# Substitutions in a nanobody designed against a Saccharomonospora ATPase domain protein

The target was a histidine kinase/HSP90-like ATPase domain-containing protein from Saccharomonospora.

Target sequence: MSNRTVEVTVEADPLLVPVVRNVAADLAIRLDLQLDTIADLRLAVDETCGLLLARAATPTTLRTRFTLGDGTITARTELCCREGTALPDNGLGWHMLTALVRSVRCYHTCGAGGEKLAVIEFTTGDL

Starting nanobody, numbered sequentially along the chain: QVQLVESGGGLVRTGGSLRLSCAASGSSLTTYLVKWYRQAPGLQREWIATITPSGKANYASSVEGRFTGSRENEETVYLYLNNLEPEDTAVYYCEVYQGFFIPSYWGQGTQVTVSS

Structure prediction before any mutation:
Amino acid sequence: MSNRTVEVTVEADPLLVPVVRNVAADLAIRLDLQLDTIADLRLAVDETCGLLLARAATPTTLRTRFTLGDGTITARTELCCREGTALPDNGLGWHMLTALVRSVRCYHTCGAGGEKLAVIEFTTGDL
Amino acid sequence: QVQLVESGGGLVRTGGSLRLSCAASGSSLTTYLVKWYRQAPGLQREWIATITPSGKANYASSVEGRFTGSRENEETVYLYLNNLEPEDTAVYYCEVYQGFFIPSYWGQGTQVTVSS
């Protein structure tokens, strides 16, 4: 038994967020998640991408790795962020995201080229 | 286009209960996240609850344990207000959120008045 992964990389552009959202929804359908869970997931991806795009160091790419577990999806979304930006760990958008998913966290990390990345990672599935 | 109506407000005594409703016309609410806010006279509008499409909820600390959001059917989201206090007196609003890049819709509000 092994977890399957799918990775989506798009330009960090609001117009491309639906691509990421649609991949998430398709994976959730393949896991036979309930429709209302899929609705939560779609909104969670939207909000995740929105919070990160607000902090993006343009030009950059937005990358999401989806990991499929036993009835769960974990989405790790990252992009290169502007110097000095704070993590999105409070505010109404963050609180909405914490309601939409089973668990969520955010952090900074270092990219392969030494760039500063902002990351939001959440896990969800049926209750 | 979604048209929102809040209802269920009224006058109750301290310790009383009310059930607020947020209903849509022209569409169901099954795919929408619903947020509840309130605005007391002279104060800023305050977020109090979020109810997700799947029925998960979180609450502002000021109402947690007393207020409960629920989805009982496809057309209506409810907010149960229990153990009401005079400080809960406000106009209560619902907001429908459909996605980061989609404008939210708001209702016109319903008045809740709690007498001592």

All structures and binding effects here were inferred by computation, not observed in experiments.

## Round 1: Positions 52 and 101

Changing threonine 52 to tryptophan and phenylalanine 101 to tyrosine left the nanobody a much weaker predicted binder. In CDR2, Thr52 had hydrogen-bonded to the target's Asp40 and packed against Ala99 and Leu100. In CDR3, Phe101 had rested on the target's Pro14, Val17 and Leu53. The variant had no reliable pose. Tryptophan may have been too bulky at 52, but the substitutions were not tested separately.

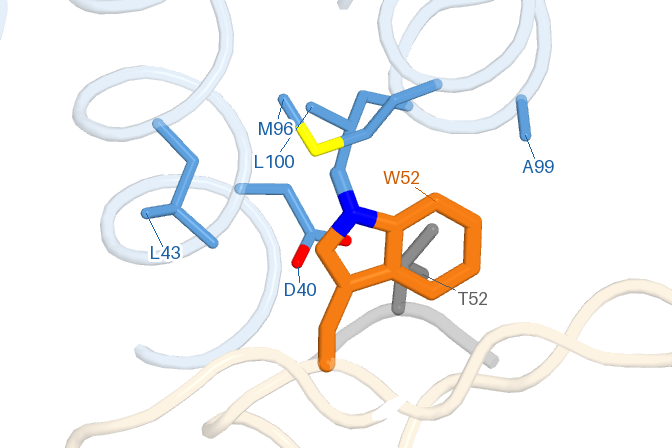
Threonine 52 to tryptophan, with the old side chain gray, the new one orange, and target residues including Asp40, Ala99 and Leu100 blue. These views use one predicted model apiece and draw its polar contacts as dashes; a bond that most other predictions lack is treated as absent in the text.

## Round 2: Positions 33 and 56

The leucine 33 to glutamate and lysine 56 to glutamine variant was built from the working design, still the starting sequence. It was predicted to bind far more weakly, and could not be placed with confidence. Leu33 in CDR1 had lain against the target's Met96 and Leu100, a greasy spot for a carboxylate. Lys56 in CDR2 had formed a salt bridge with the target's Asp40, which neutral glutamine could not reproduce.

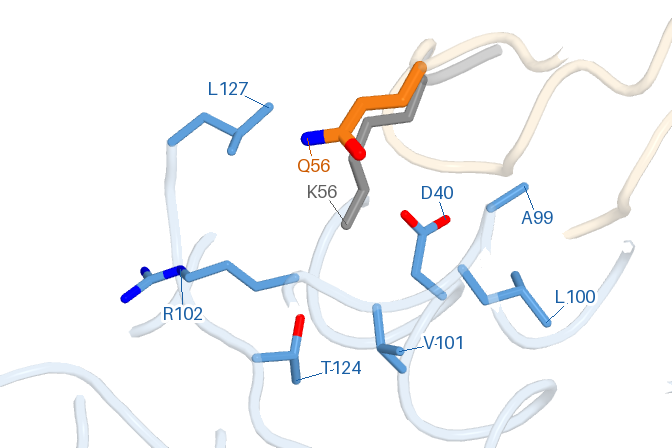
Lysine 56 to glutamine near target Asp40, Leu100 and Leu127, with the variant laid onto the earlier pose.

## Round 3: Positions 52 and 53

The model suggested that threonine 52 to isoleucine with proline 53 to asparagine left affinity lower than before. Ile52 still touched the target's Ala99 and Leu100 but had no hydroxyl for Asp40. Asn53 made its own hydrogen bonds to Asp40, while giving up proline's contact with Leu43. The binder's Lys56 also lost its salt bridge, so the new bonds apparently did not make up for the old arrangement.

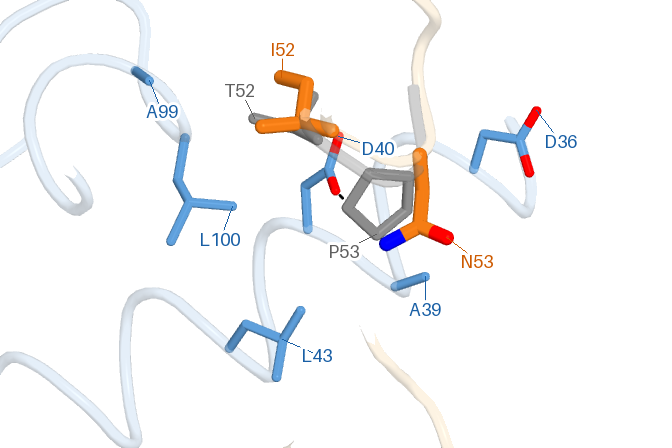
Threonine 52 to isoleucine and proline 53 to asparagine beside target Asp36, Asp40 and Leu43.

## Round 4: Positions 97 and 99

Tyrosine 97 to serine with glycine 99 to asparagine, both in CDR3, sharply weakened predicted binding. Tyr97 had hydrogen-bonded to the target's Glu47 and packed on Met96, a span probably too long for serine. Gly99 had only grazed the target's Leu43 and Asp46, where a side chain might have crowded the loop. No dependable pose emerged to separate these explanations.

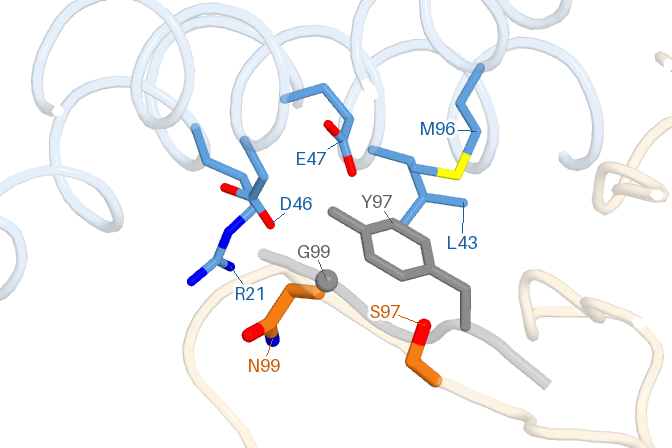
Tyrosine 97 to serine and glycine 99 to asparagine near target Leu43, Asp46, Glu47 and Met96.

## Round 5: Positions 56 and 58

Lysine 56 to glutamate with asparagine 58 to tyrosine left the nanobody about as good a predicted binder as before. Glu56 lost the salt bridge to the target's Asp40, and the binder's Thr52 lost its hydrogen bond there. Asn58 in CDR2 had hydrogen-bonded to the target's Thr98 and His95 backbone. Tyr58 instead lay across His95, Met96 and Ala99 and bonded to the Met96 backbone, possibly offsetting those losses. The working design was kept.

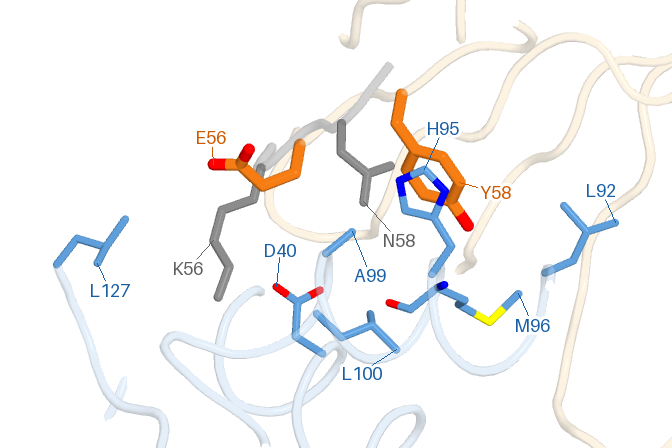
Lysine 56 to glutamate and asparagine 58 to tyrosine with target Asp40, His95, Met96 and Ala99.

## Round 6: Position 54

The serine 54 to asparagine variant was made from the working design and came out as a far weaker binder in the model. Ser54 in CDR2 had touched the target's Asp36 and hydrogen-bonded to Asp40 through both backbone and side chain. Asparagine can also donate hydrogen bonds, yet no convincing pose was found. This single substitution suggested that the site depended on serine's small size and hydroxyl geometry.

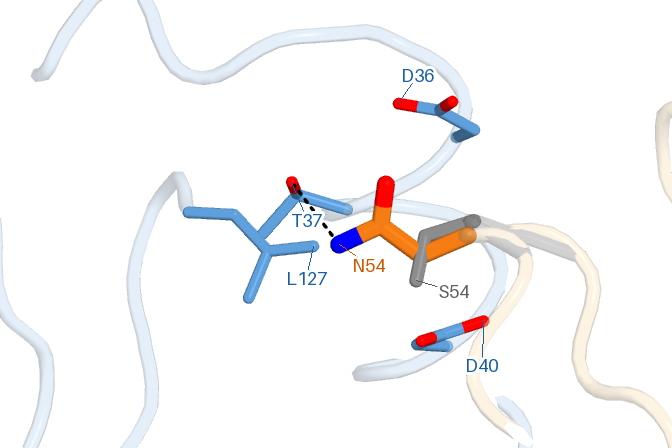
Serine 54 to asparagine beside target Asp36, Thr37 and Asp40.

## Round 7: Positions 52 and 58

According to the model, threonine 52 to isoleucine with asparagine 58 to leucine left affinity far lower than before. Ile52 touched only the target's Leu100, and Leu58 lay on His95, Met96 and Ala99. Neither side chain could make its predecessor's hydrogen bonds, and the binder's Lys56 again lost its salt bridge to Asp40. Nonpolar contact seemed a poor exchange for these polar interactions.

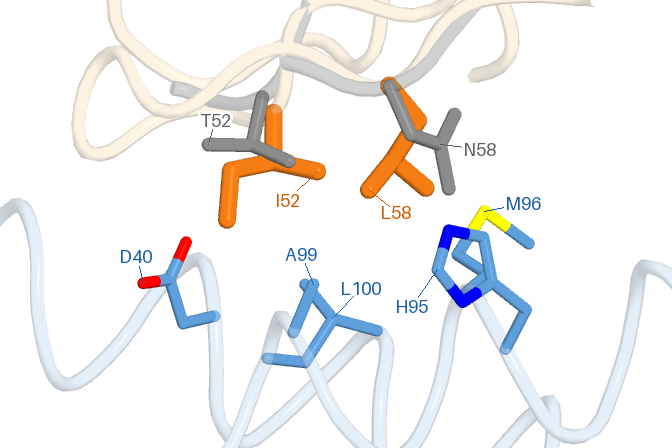
Threonine 52 to isoleucine and asparagine 58 to leucine near target Asp40, His95 and Leu100, with the old binder laid onto the new pose.

## Round 8: Position 101

Phenylalanine 101 to tryptophan had essentially no effect on predicted binding. The larger ring kept the contacts with the target's Pro14, Val17 and Leu53 and also reached Asp46, Cys49 and Gly50. The patch had room for tryptophan, but the wider contact brought no clear gain, and the working design stayed unchanged.

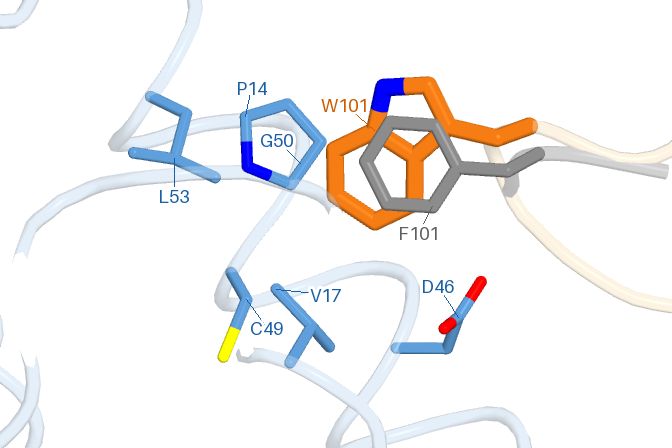
Phenylalanine 101 to tryptophan against target Pro14, Val17, Cys49 and Leu53.

## Round 9: Positions 35 and 54

Lysine 35 to valine with serine 54 to tyrosine left a much weaker predicted binder, with no trustworthy pose. Lys35 in CDR1 had only brushed the target's Met96, whereas Ser54 had been bonded to Asp40. A bulky ring at 54 was the likelier problem given round 6, though valine could have contributed.

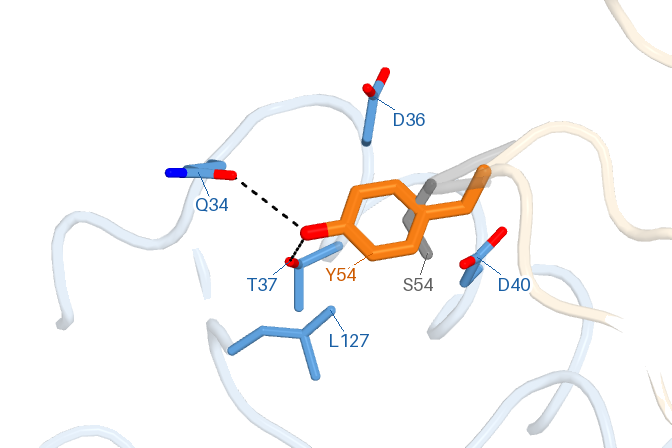
Serine 54 to tyrosine near target Asp36, Thr37 and Asp40.

## Round 10: Position 56

The lysine 56 to aspartate variant, built on the working design, was the weaker binder by prediction. Asp56 scarcely reached the target's Ala99 and lost lysine's salt bridge to Asp40, hydrogen bond to the Leu100 backbone and contact with Leu127. The binder's Thr52 also let go of Asp40. A short acid appeared ill suited here, supporting the idea that Tyr58 had compensated in round 5.

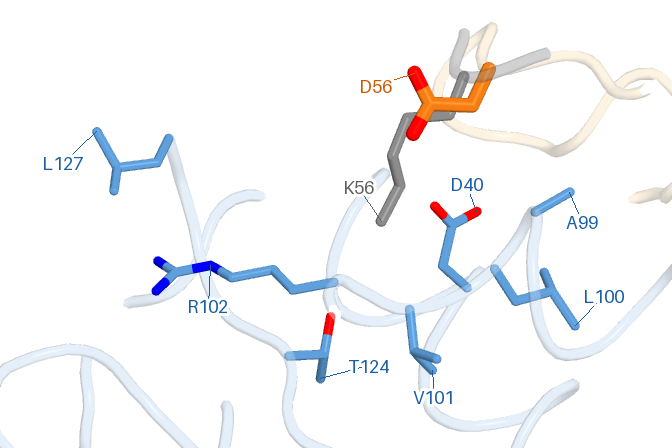
Lysine 56 to aspartate with target Asp40, Ala99, Leu100 and Leu127.

## Round 11: Positions 35 and 101

The model indicated that lysine 35 to arginine with phenylalanine 101 to tryptophan left affinity higher than before. Arg35 reached the target's Leu92, while Trp101 covered Pro14, Val17, Gly50 and Leu53. The binder's Leu33 also picked up the target's Leu43. Since tryptophan alone had been neutral, the gain probably came from arginine's longer reach or from the combination. This variant became the working design.

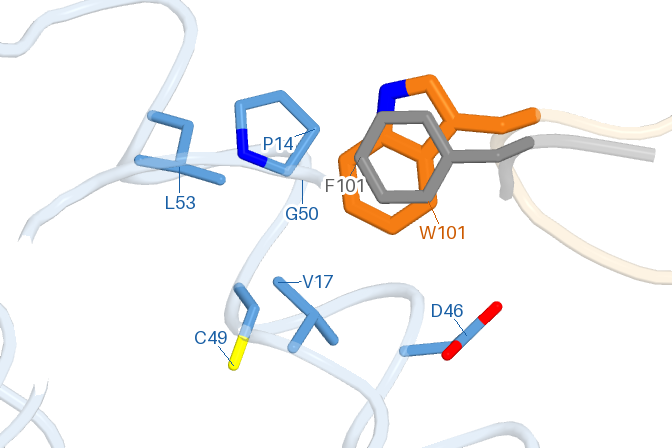
Phenylalanine 101 to tryptophan beside target Pro14, Val17, Gly50 and Leu53.

## Round 12: Positions 35 and 54

Returning arginine 35 to lysine and changing serine 54 to tyrosine weakened predicted binding. The nanobody adopted a different pose, in which Lys35 paired with the target's Asp40. Tyr54 moved away from Asp40 to pack on Leu92 and Met96 and hydrogen-bond to Glu47 and the Gly93 backbone. The shift was consistent with tyrosine not fitting serine's site.

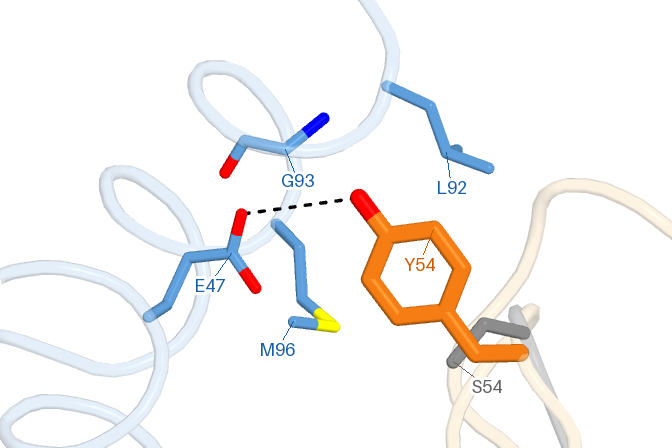
Serine 54 to tyrosine with target Glu47, Leu92, Gly93 and Met96, with the old binder laid onto the new pose.

## Round 13: Positions 33 and 56

Leucine 33 to alanine with lysine 56 to arginine left the nanobody a stronger predicted binder. Ala33 gave up most of leucine's contact with the target's Leu43, Met96 and Leu100, while the binder's Thr50 gained contact with Met96. Arg56 kept the Asp40 salt bridge, lay along Ala99, Leu100 and Leu127, and hydrogen-bonded to the Gly125 backbone. That broader contact may have outweighed repulsion from the target's nearby Arg102, though neither substitution was isolated. Both entered the working design.

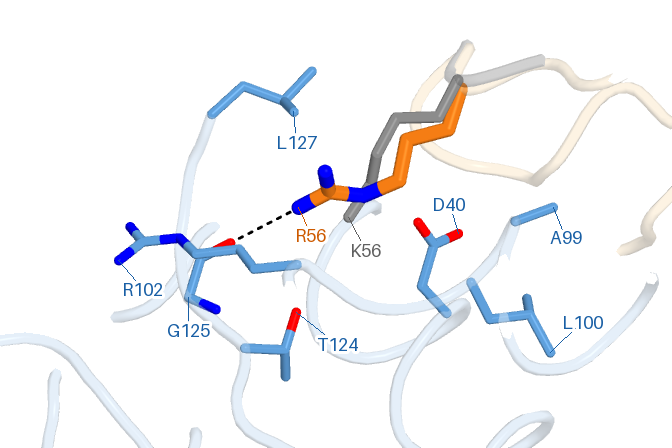
Lysine 56 to arginine among target Asp40, Arg102, Gly125 and Leu127.

## Round 14: Positions 53 and 54

The proline 53 to tryptophan and serine 54 to histidine variant was derived from the new working design. Its computed binding was far weaker. Both new residues hydrogen-bonded to the target's Asp40, but proline's contact with Leu43 and the backbone hydrogen bond from position 54 disappeared. The binder's Thr52 also lost Asp40 and Leu100. Two large rings probably kept this turn from seating closely.

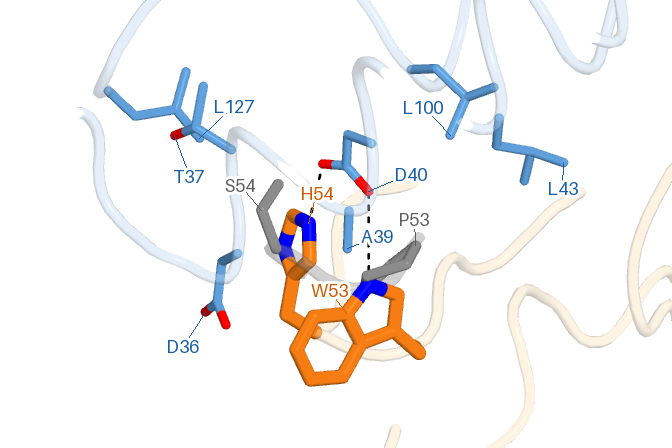
Proline 53 to tryptophan and serine 54 to histidine near target Asp36, Ala39, Asp40 and Leu43.

## Round 15: Positions 58 and 100

The model suggested that asparagine 58 to leucine with phenylalanine 100 to tyrosine lowered affinity. Leu58 touched the target's His95 and Ala99 but lacked asparagine's hydrogen bonds. In CDR3, Tyr100 stayed on the target's Glu47 and Gly50 and bonded to the Gly50 backbone, but lost Asp46. The binder's Arg56 also lost its salt bridge. Leucine at 58 had now appeared in two setbacks, though never alone.

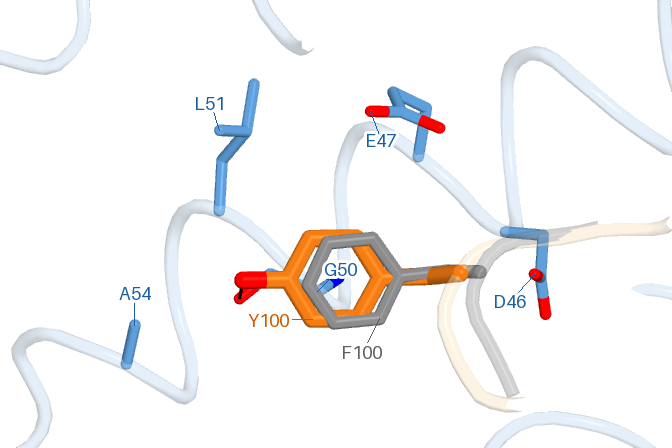
Phenylalanine 100 to tyrosine beside target Asp46, Glu47 and Gly50.

## Round 16: Positions 50 and 101

Threonine 50 to tryptophan with tryptophan 101 to phenylalanine greatly weakened modelled binding. Trp50 in CDR2 extended threonine's contact with the target's Met96 to Ala99 and Leu100, but the binder's Thr52 lost its bond to Asp40 and Arg35 left Leu92. Phe101 lost the target's Val17. Because the two rings at 101 had been equivalent in round 8, crowding by Trp50 seemed the likelier cause.

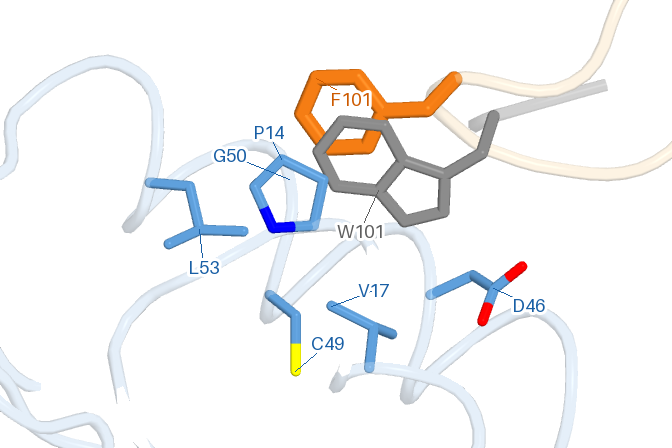
Tryptophan 101 to phenylalanine with target Pro14, Val17, Gly50 and Leu53.

## Round 17: Positions 56 and 101

Arginine 56 to aspartate with tryptophan 101 to valine left a far weaker predicted binder. Asp56 put a negative charge near the target's Asp40 in place of the salt bridge, and the binder's Thr52 lost its hydrogen bond there. Val101 reached only Pro14 of the target patch that tryptophan had covered. Both changes plausibly contributed.

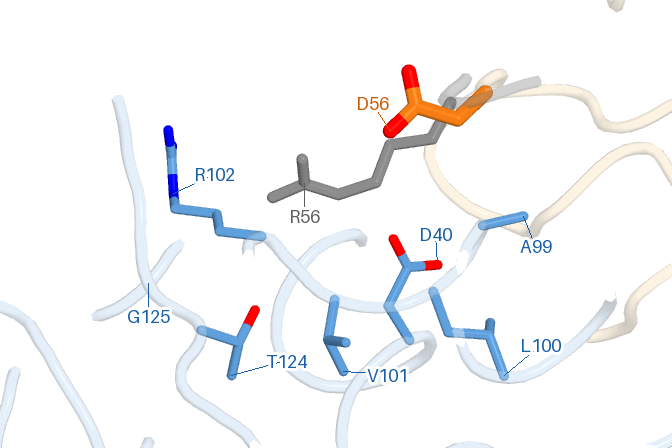
Arginine 56 to aspartate near target Asp40, Leu100, Arg102 and Gly125.

## Round 18: Position 100

The phenylalanine 100 to arginine variant was built from the working design and was predicted to be the stronger binder. Arg100 lost the contact with the target's Asp46 but still lay against Glu47 and Gly50, and it added a salt bridge to Glu47. The binder's Tyr97 also gained packing on the target's Leu43 and Glu47. A positive charge appeared to suit this acidic stretch better than a neutral ring, and the substitution was kept.

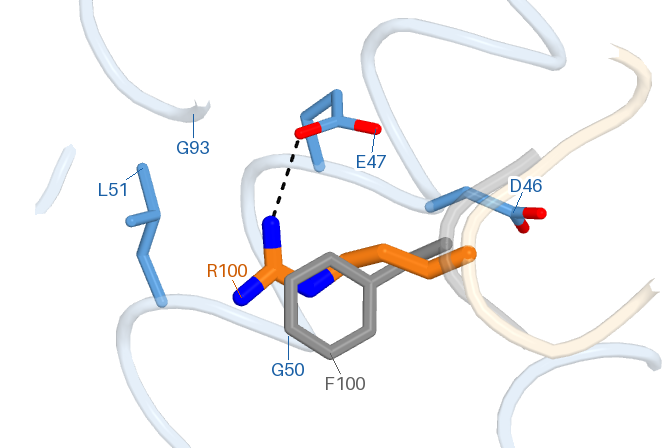
Phenylalanine 100 to arginine beside target Asp46, Glu47 and Gly50.

## What the predictions favored

The round 18 design was the best overall, with a confidently modelled interface and far stronger predicted binding than the start. It carried Ala33, Arg35, Arg56, Arg100 and Trp101.

Final sequence: QVQLVESGGGLVRTGGSLRLSCAASGSSLTTYAVRWYRQAPGLQREWIATITPSGRANYASSVEGRFTGSRENEETVYLYLNNLEPEDTAVYYCEVYQGRWIPSYWGQGTQVTVSS

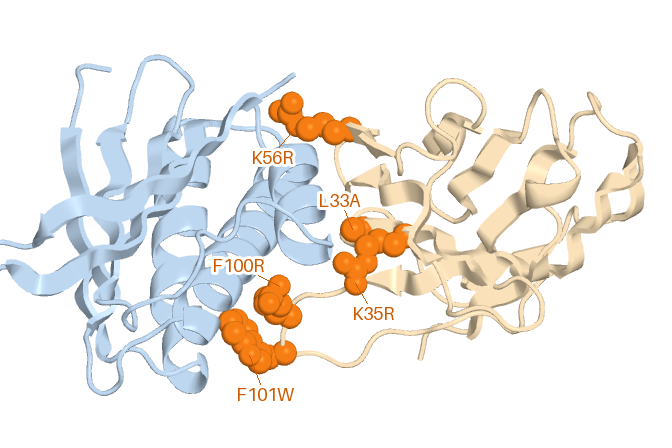
The final complex, with the target pale blue, the binder pale orange and side chains that differ from the start as orange spheres.

The predictions favored a compact CDR2 turn around the target's Asp40. That meant small hydroxyl side chains at binder positions 52 and 54, proline at 53, and a long positive residue at 56. The target's other acidic anchor, Glu47, was best met by the binder's Tyr97 and Arg100.

The target's Pro14, Val17 and Leu53 suited a large aromatic residue at 101, either phenylalanine or tryptophan. Along the target's helix from Leu92 to Leu100, the binder's Arg35, framework Trp47 and Thr50 supplied packing, and alanine sufficed at 33. Position 58 seemed to need a side chain that could hydrogen-bond, such as asparagine or possibly tyrosine.

The predictions argued against enlarging Ser54 or placing aspartate at 56, the two harmful changes tested alone. On the evidence of paired substitutions, they also disfavored bulky rings at 50, 52 and 53, purely nonpolar side chains at 52 and 58, and small ones at 97 and 101. Extra contacts generally did not help when they came at the expense of the bonds to the target's Asp40.